The target is a phage XkdN-like protein from Eubacteriales.

Target sequence: MEQNKEDVFKRFLAKAEKRAEEKKIHRTCLVRVPSMDERIRIRGLSKQEIAEVSEIDNTDDPYAGDKYSVYIATVEPDLKAVAKQMKEDGNIQEYTDVVDIFEIYEIRQMAEKIMELSGVSGKNKIEVIEESLKN

Starting minibinder sequence: VKKPIGIFGFLRLVRKHIEKNGASDEVVEEFLEELIEEGYLDPDDPDFPMFLRAFYIFVDYLREQQ

All structures and changes in binding described here are a computational model's judgments of predicted interfaces, not measurements.

The first trial puts tyrosine in place of Phe8 and valine in place of Leu11, both in the binder's first helix. The starting design has no reliably placed position on the target, so neither residue has known contacts. Computed binding goes down, and the starting design remains the current lead. The variant cannot be placed reliably either, which leaves no contacts to explain the result.

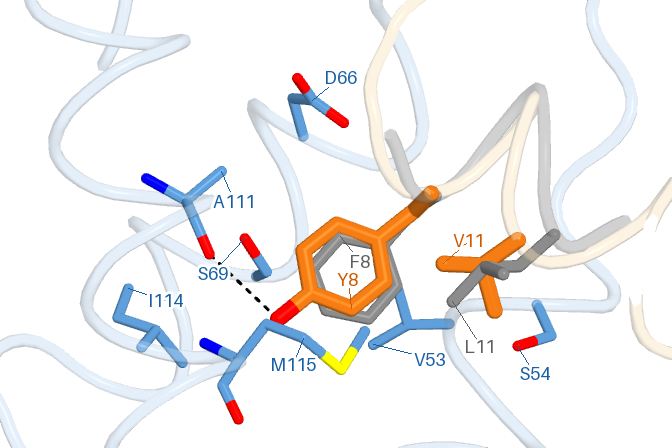
Tyrosine in place of Phe8 and valine in place of Leu11, with old side chains gray, new ones orange and target residues, including Val53, Asp66 and Met115, blue. Throughout, dashed lines are the polar contacts of just the one model drawn; the discussion ignores those that don't recur across predictions.

The next trial places proline in place of Met50, a residue in the binder's third helix whose contacts are likewise unknown. The predicted effect is positive, and this variant becomes the current lead. The binder now has a defined position, with Pro50 just grazing the target's Glu112. So faint a contact hardly explains the gain. Proline restricts the backbone and is often tolerated near the beginning of a helix, so it may act through the binder's own shape.

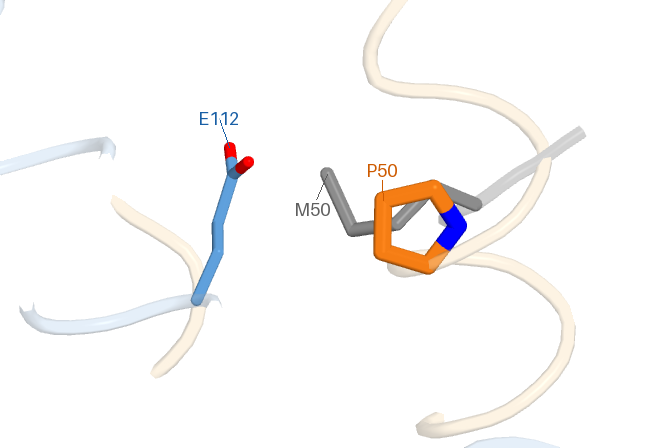
Proline in place of Met50, with the target's Glu112.

A paired trial introduces glutamine in place of Arg15 and glycine in place of Asp60. Arg15, in the first helix, hydrogen-bonds to the target's Ser54 and rests against its Glu55, while Asp60, in the third, has no consistent contact with the target. Computed binding goes down sharply, and both mutations are discarded. The model can no longer place the binder with confidence. Glutamine lacks arginine's reach and charge, and glycine tends to destabilize helices, so either could be responsible.

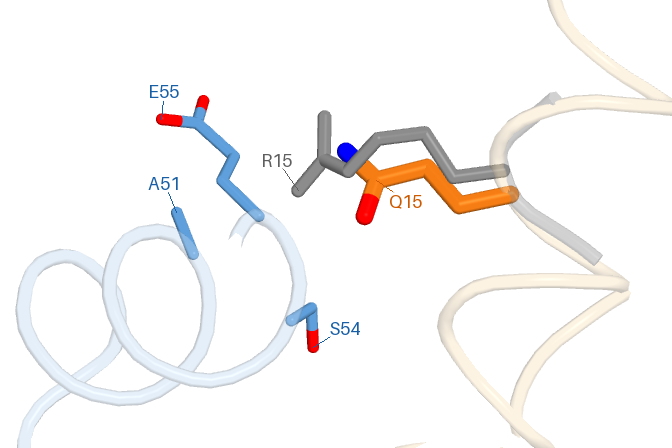
Glutamine in place of Arg15, with the target's Ala51, Ser54 and Glu55.

Phenylalanine is then tried in place of Pro4, which lies in the loop before the binder's first helix and brushes the target's Pro62 and Tyr63. The predicted effect is strongly negative, so Pro4 stays. The binding arrangement again becomes uncertain. Since proline makes so little contact, its value may lie in holding the loop in shape.

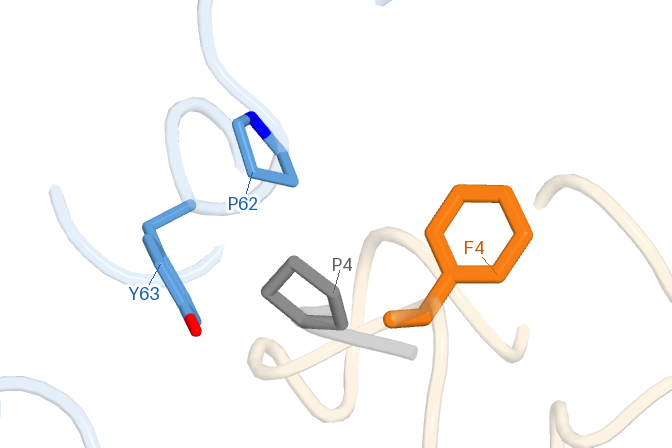
Phenylalanine in place of Pro4, overlaid on the earlier design's pose, with the target's Pro62 and Tyr63.

The following trial puts tryptophan in place of Ile57, a third-helix residue lying against the target's Val120 and Ser121. Computed binding goes up by a large margin, and the variant takes over as the current lead. Trp57 keeps the contact with Val120 and extends to the target's Lys47 and Ile50. Elsewhere, the binder's Phe8 now meets the target's Ile50, its Arg12 meets Ile56, and its Tyr61 meets Ala51. The broad indole ring probably spans a nonpolar patch that isoleucine could only partly cover, helping both helices settle against the target.

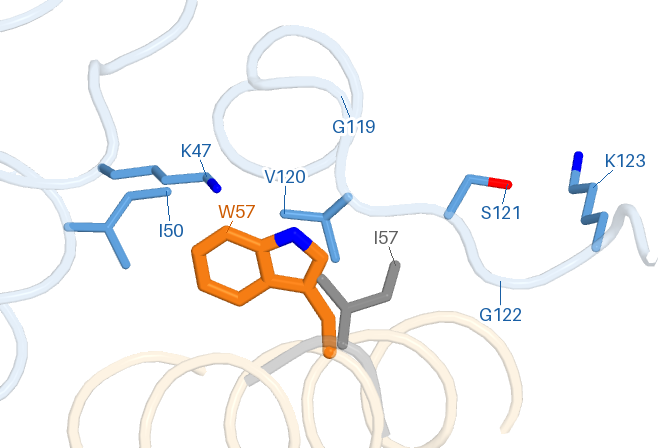
Tryptophan in place of Ile57, with target residues including Lys47, Ile50, Val120 and Ser121.

Another trial sets aspartate in place of Pro4, the loop residue in light contact with the target's Pro62 and Tyr63. Here the predicted effect is negative, and the current lead is unchanged. Asp4 forms a salt bridge with the target's Arg108, touches both it and Tyr63, and makes a backbone hydrogen bond to Tyr63. The binder's Ile5 and Phe51 also gain contacts. However, the binder's Gly6 loses its backbone hydrogen bond with the target's Pro62, and its Arg12 loses hold of Glu55. As with phenylalanine, removing proline seems to disturb the loop, at a cost the new salt bridge does not repay.

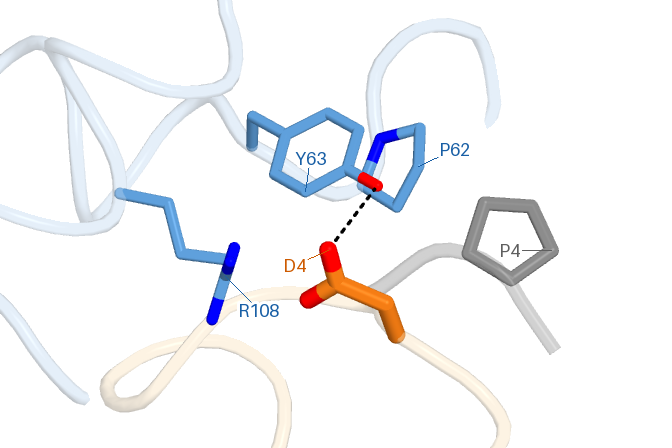
Aspartate in place of Pro4, with the target's Pro62, Tyr63 and Arg108.

Next comes glutamate in place of Tyr61, which sits in the binder's third helix against the target's Lys47 and Ala51. Computed binding is essentially unchanged, and the mutation is not retained. Glu61 pairs with Lys47 in a salt bridge but gives up Ala51, while the binder's Trp57 trades the target's Lys47 for Met115. The charge attraction may roughly offset the lost packing.

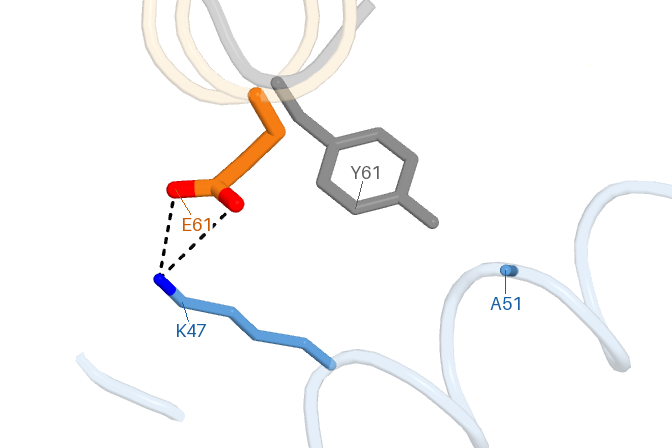
Glutamate in place of Tyr61, with the target's Lys47 and Ala51.

Phenylalanine in place of Tyr61 removes only the hydroxyl from the ring that meets the target's Lys47 and Ala51. The predicted effect is about neutral, and the current lead keeps tyrosine. Phe61 still lies against Lys47, though no longer against Ala51. The binder's Ile7 gains a contact with the target's Glu112, and its Phe8 loses the one with Ile50. The hydroxyl appears to contribute little.

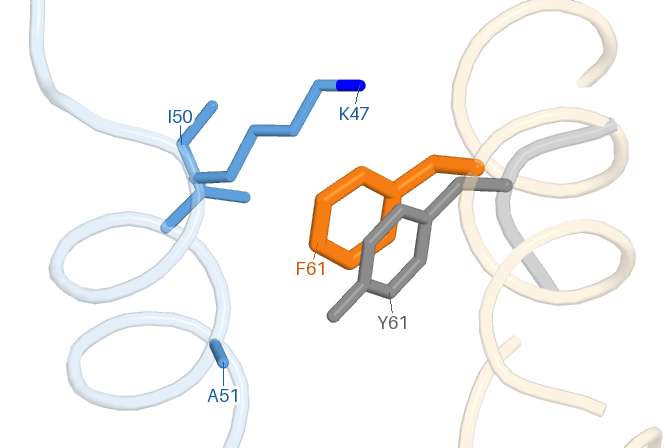
Phenylalanine in place of Tyr61, with the target's Lys47, Ile50 and Ala51.

Lysine is also tried in place of Tyr61, at the same contact with the target's Lys47 and Ala51. Computed binding goes down steeply, and the variant is set aside. Lys61 brings its positive charge close to that of Lys47. The binder's Arg15 gains a hydrogen bond to the backbone of the target's Ser54, but its Arg12 loses contact with Glu55 and a hydrogen bond to Ile56. Given that aromatic and acidic residues are both tolerated here, repulsion is the likeliest cause.

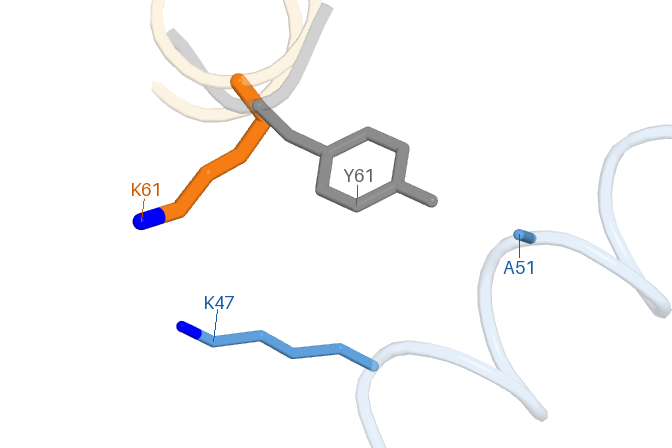
Lysine in place of Tyr61, with the target's Lys47 and Ala51.

The next mutation is leucine in place of the binder's Pro50, which only skims the target's Glu112. The predicted effect is positive, making this the current lead, with Trp57 carried along. Leu50 lies against the target's Glu112 and Glu116, and the binder's Ile7 and Phe51 now touch Glu112 as well. Glutamate has a nonpolar stem beneath its charged tip, which leucine probably covers better than proline does. Length alone is unlikely to be the reason, since the original methionine fared worse than proline in an earlier background.

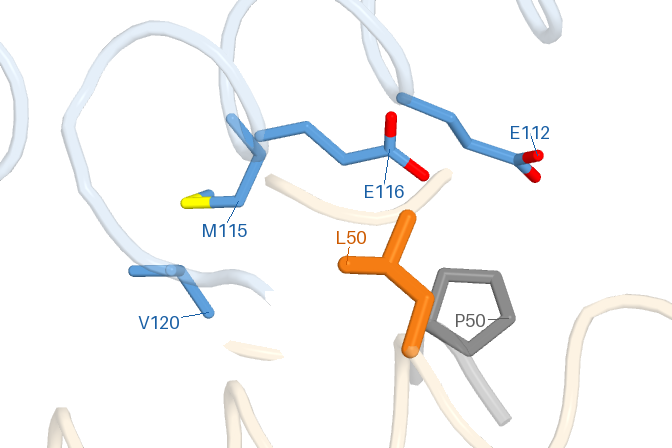
Leucine in place of Pro50, with the target's Glu112, Met115, Glu116 and Val120.

A further trial puts aspartate in place of Arg53, a third-helix residue at the fringe of the target's loop of Val120, Ser121 and Gly122. Computed binding goes down, so arginine stays in the current lead. Asp53 sits against Ser121, and the contacts give no clear reason for the loss. Aspartate's poor helix-forming tendency, or its charge near an acidic stretch of the target, may contribute.

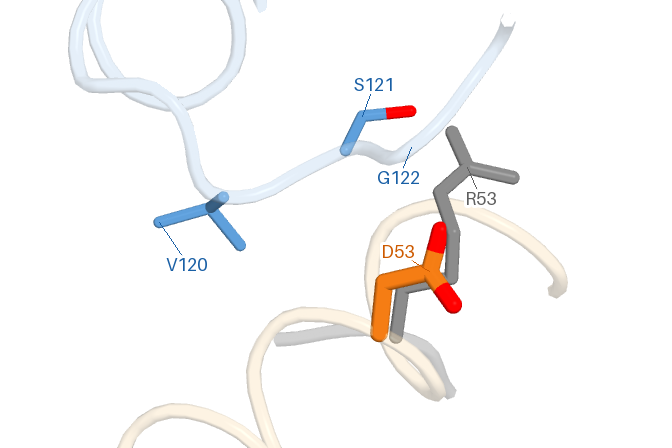
Aspartate in place of Arg53, with the target's Val120, Ser121 and Gly122.

Lysine then goes in place of Gly6, the binder loop residue whose backbone hydrogen-bonds to that of the target's Pro62. The predicted effect is large and negative, and the mutation is dropped. No dependable complex emerges. Glycine has no side chain and can adopt backbone angles that other residues disfavor, and either property may be needed for so close an approach.

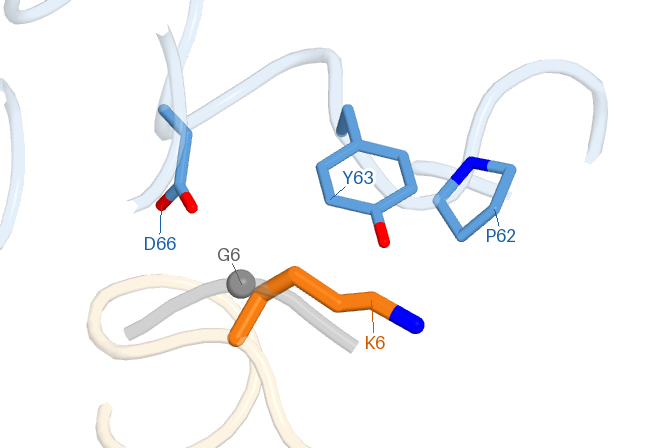
Lysine in place of Gly6, with the target's Pro62, Tyr63 and Asp66.

Another paired trial introduces methionine in place of Phe8 and methionine in place of Leu50. Phe8 nestles among the target's Leu45, Ile50, Val53, Gly65, Asp66, Ser69, Ala111 and Met115, with a backbone hydrogen bond to Asp66, while Leu50 covers the target's Glu112 and Glu116. Computed binding goes down markedly, leaving the current lead as it was. Met8 keeps the hydrogen bond but no longer reaches Leu45, Ile50 or Ala111. Met50 loses Glu112, and the binder's Gly6 loses its bond to the target's Pro62. Flexible methionine probably fits these sites less fully, although the two effects cannot be separated.

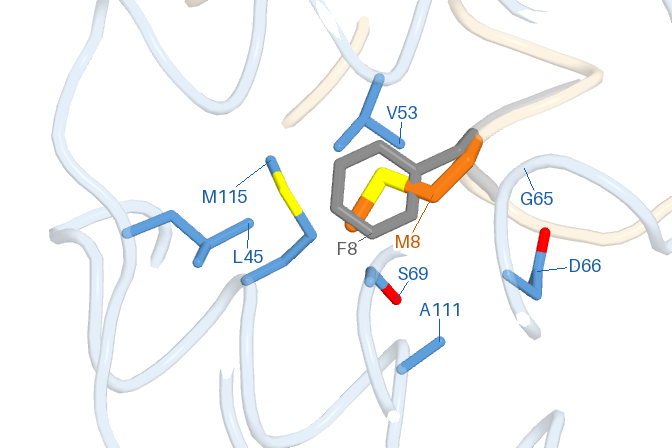
Methionine in place of Phe8, with target residues including Leu45, Val53, Asp66, Ala111 and Met115.

Arginine in place of Phe8 is next combined with isoleucine in place of Phe58. Phe8 occupies the largely nonpolar pocket just described, and Phe58, in the third helix, leans on the target's Ser54. The predicted effect is strongly negative, and both phenylalanines stay. The model finds no trustworthy placement for this variant. Burying arginine's charge in that pocket would be expected to be costly, but the loss of the Phe58 ring may also matter.

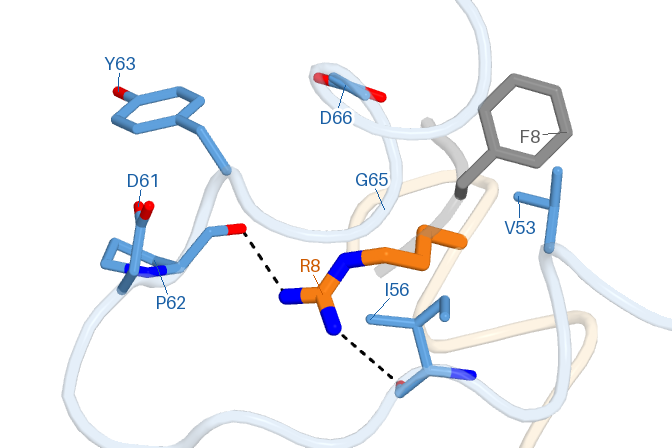
Arginine in place of Phe8, with target residues including Val53, Ile56, Gly65 and Asp66.

The following trial pairs tryptophan in place of Ile7 with tyrosine in place of Asp47. Ile7, in the first helix, touches the target's Ala111, Glu112 and Met115 and makes a backbone hydrogen bond to Asp66. Asp47, in the third, forms a salt bridge with the target's Arg108, though it also lies near the like-charged Glu112. Computed binding goes down substantially, and neither mutation is kept. Trp7 loses Ala111, and Tyr47 gives up the salt bridge, making only faint contact with Glu112. The binder's Leu50, Phe51 and Trp57 lose contact with the target's Glu116, Glu112 and Lys47, respectively. Added bulk may push the third helix away, the missing salt bridge may loosen it, or both.

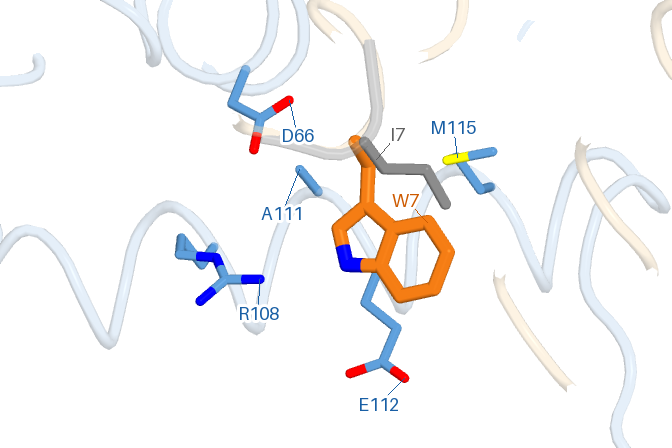
Tryptophan in place of Ile7, with the target's Asp66, Arg108, Ala111, Glu112 and Met115.

Asparagine in place of Arg12 is then tried with alanine in place of Arg53. Arg12, in the first helix, runs along the target's Ser54, Glu55 and Ile56, hydrogen-bonds to the Ile56 backbone and to Asn58, and forms a salt bridge with Asp57. Arg53 only brushes the target's Val120 to Gly122. The predicted effect is positive, and the variant becomes the current lead. Asn12 hydrogen-bonds to the backbone of Ser54 and Ile56, while Ala53 keeps the same light contacts as before. The binder's Lys16 takes over the salt bridge with Asp57, and its Leu50 now reaches Val120. A short amide may suit the target's exposed backbone, and helix-favoring alanine may leave room for closer packing, but neither mutation can be credited alone.

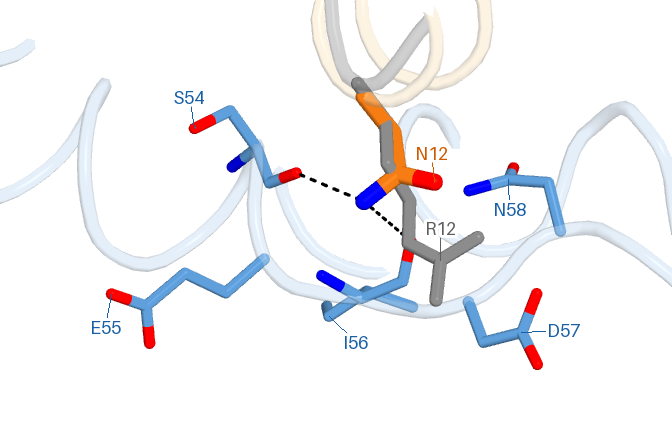
Asparagine in place of Arg12, with the target's Ser54, Glu55, Ile56, Asp57 and Asn58.

This design is the best overall, carrying Asn12, Leu50, Ala53 and Trp57. Its computed binding is far above that of the starting design, and its interface is predicted with confidence.

Final sequence: VKKPIGIFGFLNLVRKHIEKNGASDEVVEEFLEELIEEGYLDPDDPDFPLFLAAFYWFVDYLREQQ

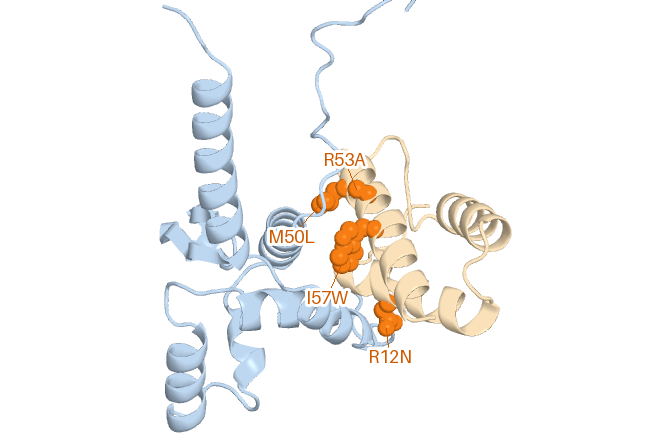
The final complex, with the target pale blue, the binder pale orange and side chains that differ from the start as orange spheres.

Against this target, the predictions favor a nonpolar core supplied by the binder's first and third helices. Phe8 fills the pocket around the target's Ile50, Val53 and Met115, flanked by the aliphatic Ile7 and Leu11. Position 57 benefits from a large aromatic ring spanning the target's Lys47, Ile50 and Val120, and position 50 from leucine over Glu112 and Glu116, with the binder's Phe51 and Phe58 adding further packing. In the binder's loop, the predictions favor proline at position 4 and glycine at position 6, whose backbone bonds to the target's Pro62.

Around this core, the best predicted design uses polar side chains: Asn12 and Arg15 hydrogen-bond along the target's Ala51 to Ile56, Lys16 pairs with the target's Asp57, and Asp47 with its Arg108. Position 61 accepts an aromatic residue or glutamate, and position 53 can be as small as alanine. The predictions disfavor a positive charge beside the target's Lys47, aspartate at binder position 53, and the replacements tried for Pro4 and Gly6. Replacing Ile7, Phe8, Leu11, Arg15, Asp47 or Phe58 also calls for caution, although that evidence comes only from paired mutations.